Recognition of an HPt domain protein by a helical minibinder

The target was an HPt (histidine phosphotransfer) domain-containing protein from unclassified Elusimicrobiota, possibly one domain of a longer chain. Its binding site lay mainly on helices, and the binder had 78 residues.

Target sequence: MDIAEKVLIQPDPEIRHLVDGYLENVRRDLGAVGRGLEAGDLQKARSVGHILKGTGASFDCGEITRLGGLLEEAAKSGDVAAARDRVQELAAYVLRIEVAPS

Starting binder: QEEEEDEEIRARIKFIRELMEYKRKLIEENGGDEEELEEEEEEEDEELEEDDDELPHYASRLIRIIMRLRRRRRRRRQ

The site combined an apolar surface (Ile15, Leu18, Tyr22, Ile51, Phe59) with polar and charged residues, including Asp12, Glu14, Asn25, Arg28, Asp29 and Lys44. All structures and effects were computed, not measured, with each effect drawn from a comparison of predicted interfaces. Every variant was built from, and compared with, the best design up to that point, called the working design.

1. The replacement A11V fell in the binder's first helix, where Ala11 had only grazed the target's Asn25 and Arg28. The predicted consequence was strengthened binding. Val11 packed against Arg28, and binder Tyr22 gained contact with target His17. The branched side chain probably reached the aliphatic stem of the arginine better than a methyl group could. Val11 was carried forward.

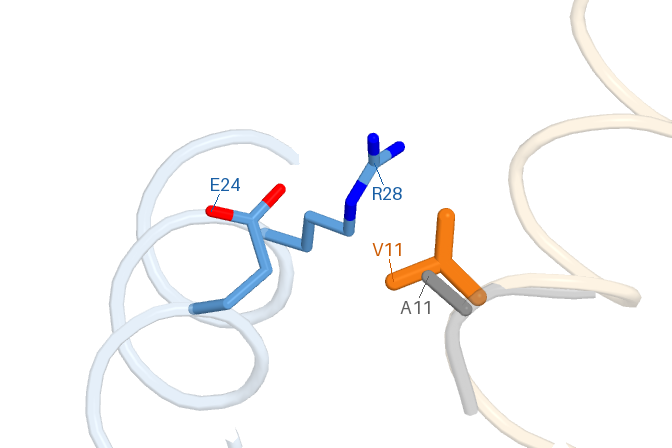
A11V beside target Glu24 and Arg28, with the old side chain in gray, the new one in orange and target residues in blue. The close-ups each come from a single predicted structure, whose polar contacts are dashed; the description keeps to bonds found in a majority of the models.

2. E8K, L48A and E49A were made together. Binder Glu8 had rested on target Arg28 and loop residue Leu48 on target His50, while Glu49 had no steady partner. This variant was predicted to engage the target far less strongly than the working design did. None of the new residues held a contact, and the salt bridge from binder Asp53 to target Lys44 disappeared. Repulsion between Lys8 and Arg28 and a loosened loop were both plausible causes. The variant was set aside.

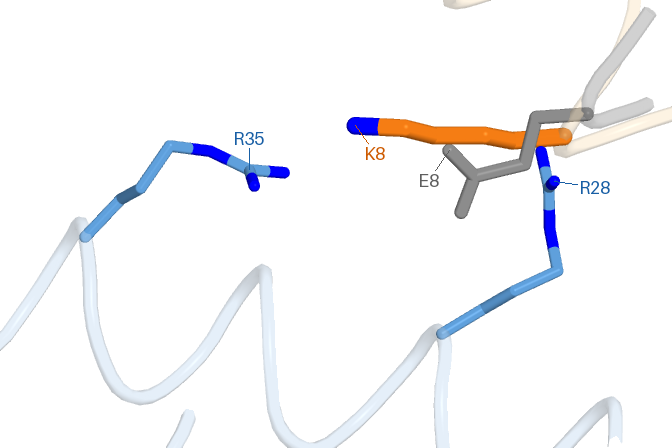
E8K with target Arg28 and Arg35.

3. The binder was changed by D45E, P56A and R73L. Asp45 had no steady contact, Pro56 lay at the fringe of target Asp29 and Ile51, and Arg73 formed a salt bridge with target Glu14. What followed in the model was impaired binding. Glu45 and Leu73 found no partners, and Ala56 only brushed Ile51. The lost salt bridge was the likeliest explanation, although it was not tested alone. Nothing was kept.

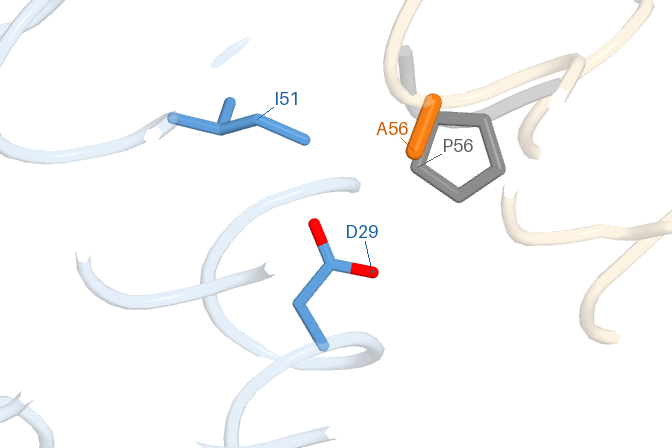
P56A with target Asp29 and Ile51.

4. This variant combined E8D, Y22V and S60A. Binder Glu8 had packed on target Arg28, and Ser60 on target Ile51. Binder Tyr22 had hydrogen-bonded to the target's Glu14 and touched its Ile15, His17 and Leu18. Predicted binding went up. Asp8 formed a salt bridge with Arg28, Val22 touched only Leu18, and Ala60 stayed against Ile51. The new ion pair and a more apolar neighbor for Ile51 may have outweighed the lost tyrosine contacts and a new proximity of like charges, binder Glu29 and target Glu14. All three replacements entered the working design, their separate shares unknown.

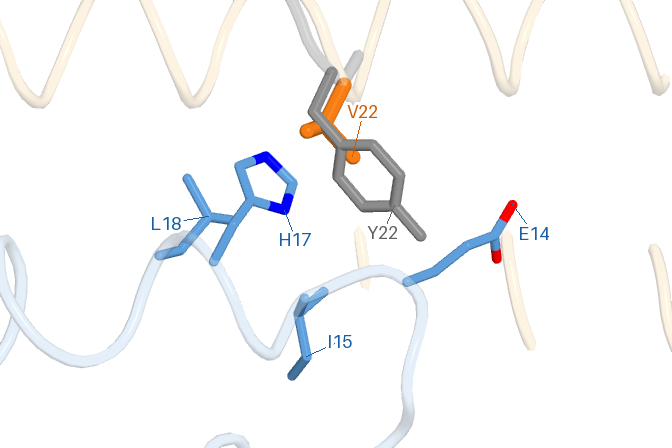
Y22V with target Glu14, Ile15, His17 and Leu18.

5. L26R and D51S replaced a first-helix leucine that skimmed target Glu14 and a loop aspartate that hydrogen-bonded to target Gln43. The computed consequence was greatly weakened binding. The variant could not be placed on the target with confidence, so its contacts offered no explanation, and it was dropped.

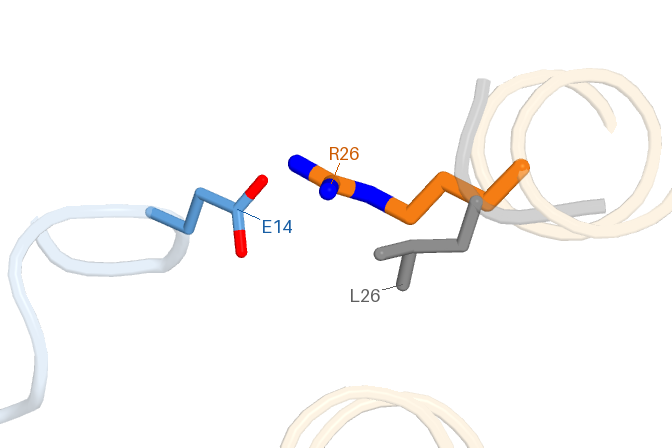
L26R near target Glu14, with the variant laid onto the earlier design's pose.

6. R12Y was paired with I63L. Binder Arg12 had made a hydrogen bond to target Asn25 and a salt bridge to Asp29, while Ile63, in the third helix, sat on the target's Tyr22, Thr55 and Phe59. The variant was expected to engage the target much less strongly than the working design. Tyr12 hydrogen-bonded to Asp29 but could not pair with its charge. Leu63 exchanged Tyr22 for Ser58, and binder Ala60 left Ile51. The missing charge, the altered branching or both could have been responsible, and neither replacement was retained.

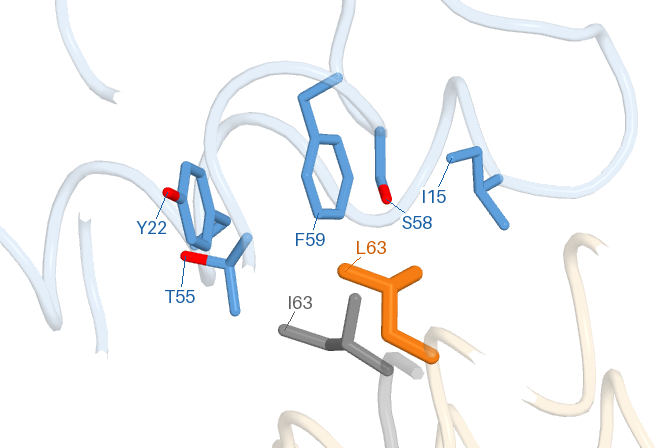
I63L with target Ile15, Tyr22, Thr55, Ser58 and Phe59.

7. E7Q and R12Y altered binder Glu7, which scarcely reached target Arg28, and Arg12, the partner of target Asn25 and Asp29. A severe impairment of binding was predicted. Gln7 remained marginal, Tyr12 again offered Asp29 only a hydrogen bond, and binder Val11 lost Arg28. Since Ile63 was intact here, suspicion fell on the tyrosine, though the loss of an acid near Arg28 may have contributed. The working design stood.

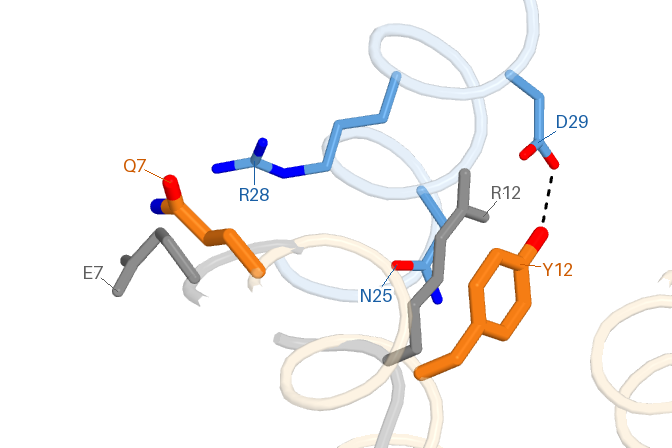
R12Y and E7Q with target Asn25, Arg28 and Asp29.

8. R12K alone exchanged the binder arginine that bonded to target Asn25 and Asp29 for another basic residue. The model's call was that binding went down. Lys12 kept both the hydrogen bond and the salt bridge, so those contacts did not explain the decline. Elsewhere, binder Leu48 and Ala60 lost their partners while Asp8 gained a salt bridge to target Arg35, hinting at a small shift in seating. Arginine was retained.

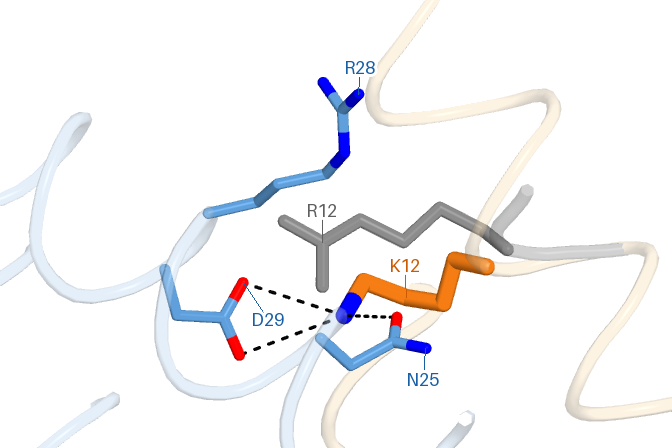
R12K with target Asn25, Arg28 and Asp29.

9. F15R, L48Y and E50W came together. Binder Phe15 had lain across the target's Leu18, Gly21, Tyr22 and Asn25, Leu48 had touched target His50, and Glu50 had no lasting contact. The predicted consequence was sharply weakened binding, with no reliable arrangement of the complex. A charge would be expected to suit the largely apolar seat of Phe15 poorly, but the bulky loop replacements could not be cleared of blame. All were discarded.

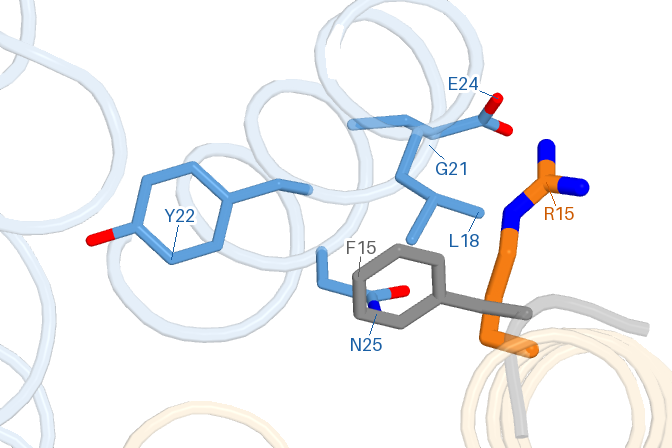
F15R with target Leu18, Gly21, Tyr22, Glu24 and Asn25.

10. P56A, by itself, removed the third-helix proline at the edge of target Asp29 and Ile51. In the model this variant engaged the target about as strongly as the working design. Ala56 barely met Ile51, and binder Leu48 and Ala60 lost their contacts without a net penalty. This suggested that the decline in variant 3 had come from D45E or R73L, although the background had since changed. Pro56 stayed.

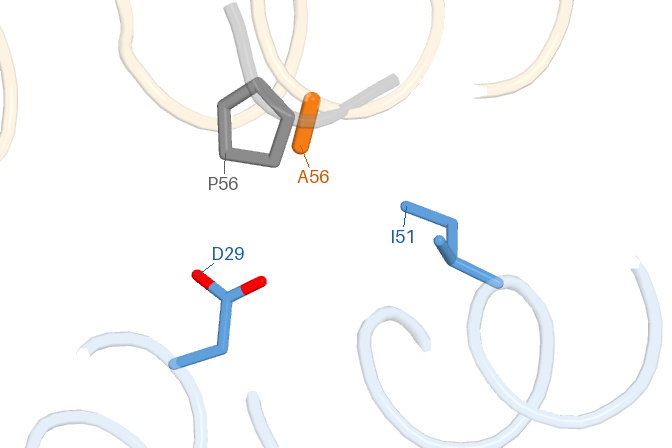
P56A with target Asp29 and Ile51.

11. The binder received E7L, R12Y and I66V. Glu7 and Ile66 had only glancing contact with target Arg28 and Ile15, respectively, whereas Arg12 bonded to target Asn25 and Asp29. What followed was a large predicted impairment. No trustworthy pose emerged, leaving the cause uncertain, but the result agreed with the earlier Tyr12 variants. This one was also rejected.

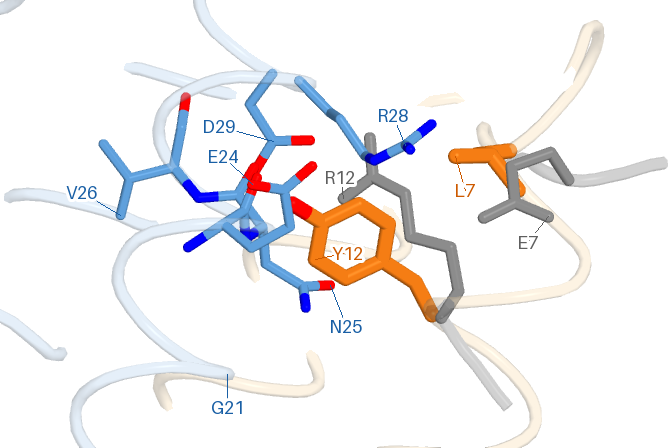
R12Y and E7L with target Gly21, Glu24, Asn25, Val26, Arg28 and Asp29, the variant laid onto the earlier design's pose.

12. H57E replaced a third-helix histidine that leaned on target Ile51. Computed binding was essentially flat. Glu57 packed on the same residue, suggesting that this contact needed neither a ring nor a particular charge. His57 remained in the working design.

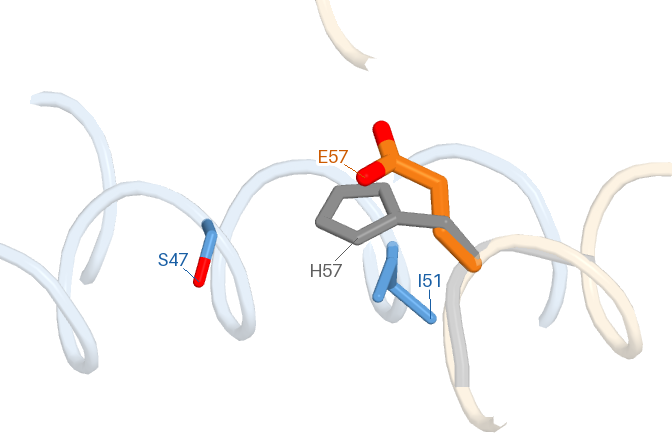
H57E with target Ser47 and Ile51.

13. P56H and I63T changed the peripheral binder Pro56, near target Asp29 and Ile51, and Ile63, which covered target Tyr22, Thr55 and Phe59. The modelled consequence was much weaker binding. His56 gained a hydrogen bond to Asp29 and packing on target Val48 and Ile51, but Thr63 kept only Phe59. The smaller, polar threonine probably left the patch underfilled, though the histidine might also have disturbed the fit. Neither was adopted.

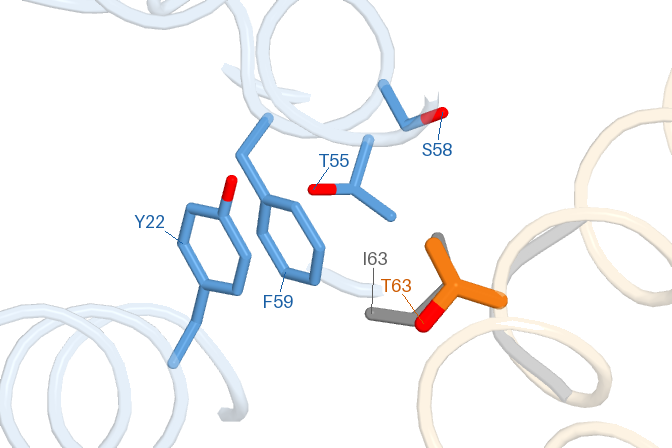
I63T with target Tyr22, Thr55, Ser58 and Phe59.

14. Q1S accompanied R70L. The binder's terminal Gln1 had no steady contact, while Arg70 formed salt bridges with target Asp12 and Glu14. The variant was predicted to engage the target more strongly than the working design did. Ser1 stayed free, and Leu70 packed against both acids. Binder Arg73 added packing to its salt bridge with Glu14, and binder Glu29 no longer lay close to that acid. Exposed ion pairs compete with water, so packing may have served better here, although R70L was not isolated. Both replacements were carried forward.

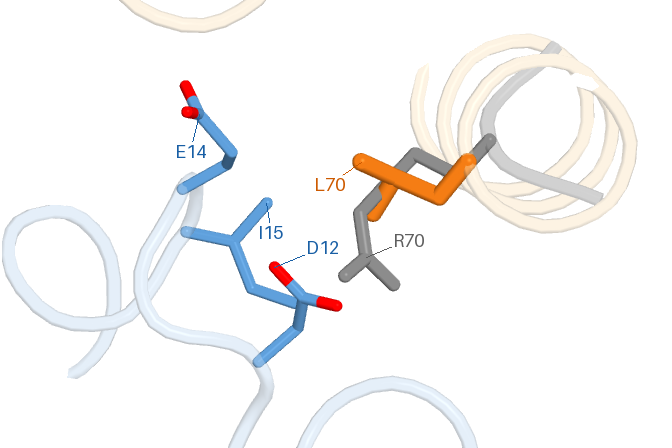
R70L with target Asp12, Glu14 and Ile15.

15. The binder was changed by R12K and P56A. Arg12 now bonded to both the backbone and side chain of target Asn25, as well as to Asp29, and Pro56 still bordered Asp29 and Ile51. No net effect on binding was predicted. Lys12 lost the hydrogen bonds but kept the salt bridge, Ala56 packed on Ile51, and binder Glu4 and Asp8 paired with target Arg35. These gains may have offset a cost of lysine, though Asp8 had also reached Arg35 in variant 8. The working design was unchanged.

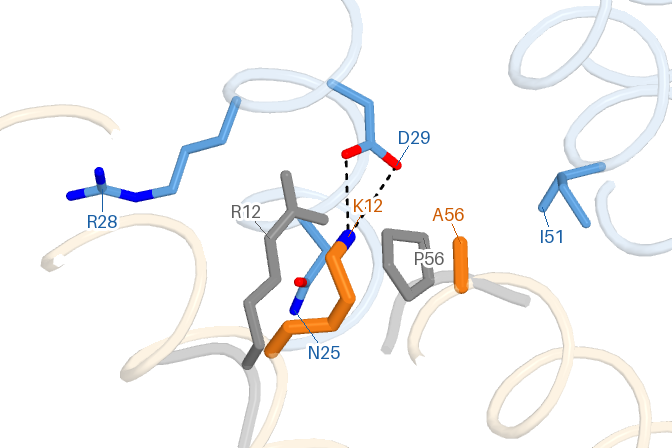
R12K and P56A with target Asn25, Arg28, Asp29 and Ile51.

16. R12F and L19M replaced the binder arginine held by target Asn25 and Asp29 and a leucine that grazed target Leu18. Predicted binding fell steeply. Met19 packed on Leu18, but Phe12 merely rested on Asn25. As with tyrosine, the loss of a positive partner for Asp29 was the probable cause, and the variant was not kept.

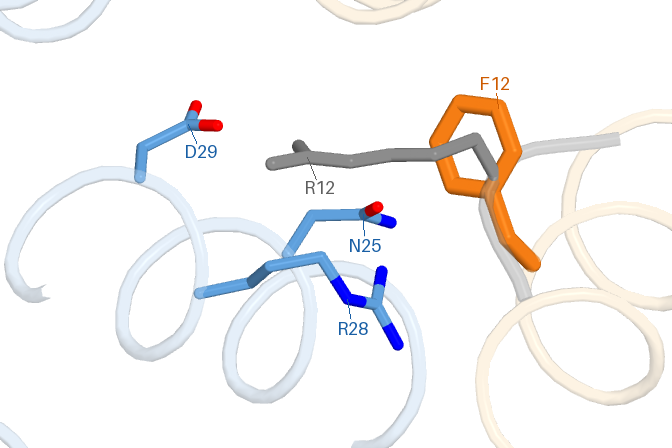
R12F with target Asn25, Arg28 and Asp29.

The best design overall was variant 14, carrying Q1S, E8D, A11V, Y22V, S60A and R70L. Its predicted binding was far better than that of the starting binder, and its interface was modelled with confidence.

Final binder: SEEEEDEDIRVRIKFIRELMEVKRKLIEENGGDEEELEEEEEEEDEELEEDDDELPHYAARLIRIIMRLLRRRRRRRQ

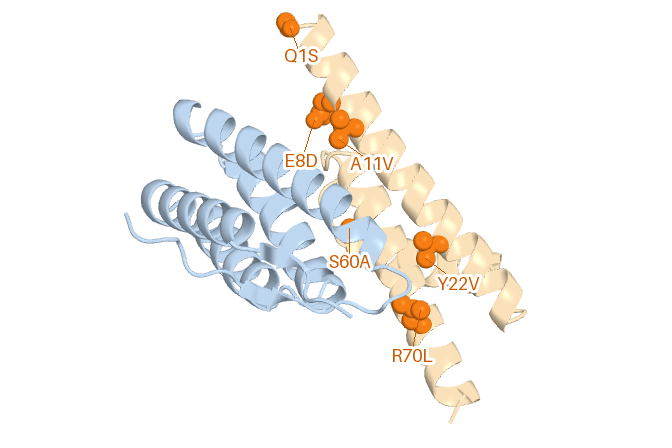
The final complex, with the target in pale blue, the binder in pale orange and the side chains that differ from the start as orange spheres.

The predictions favored an apolar center bordered by matched charges. On the binder's first helix, they preferred Asp8 and Val11 against target Arg28, arginine at position 12 for target Asn25 and Asp29, and Phe15 over target Leu18, Gly21 and Tyr22. On the third helix, they favored Ile63 against target Tyr22, Thr55 and Phe59, leucine at 70 against target Asp12 and Glu14, and Arg73 paired with Glu14. Binder Ala60 met target Ile51, and the loop residues Leu48 and Asp53 met target His50 and Lys44, while Ala56 and Glu57 were tolerated. The clearest thing to avoid was an aromatic residue at binder position 12, where even lysine brought no advantage. A positive charge at 8 or 15, leucine or threonine at 63, and removal of Arg73 were also disfavored, although each was seen only alongside other replacements.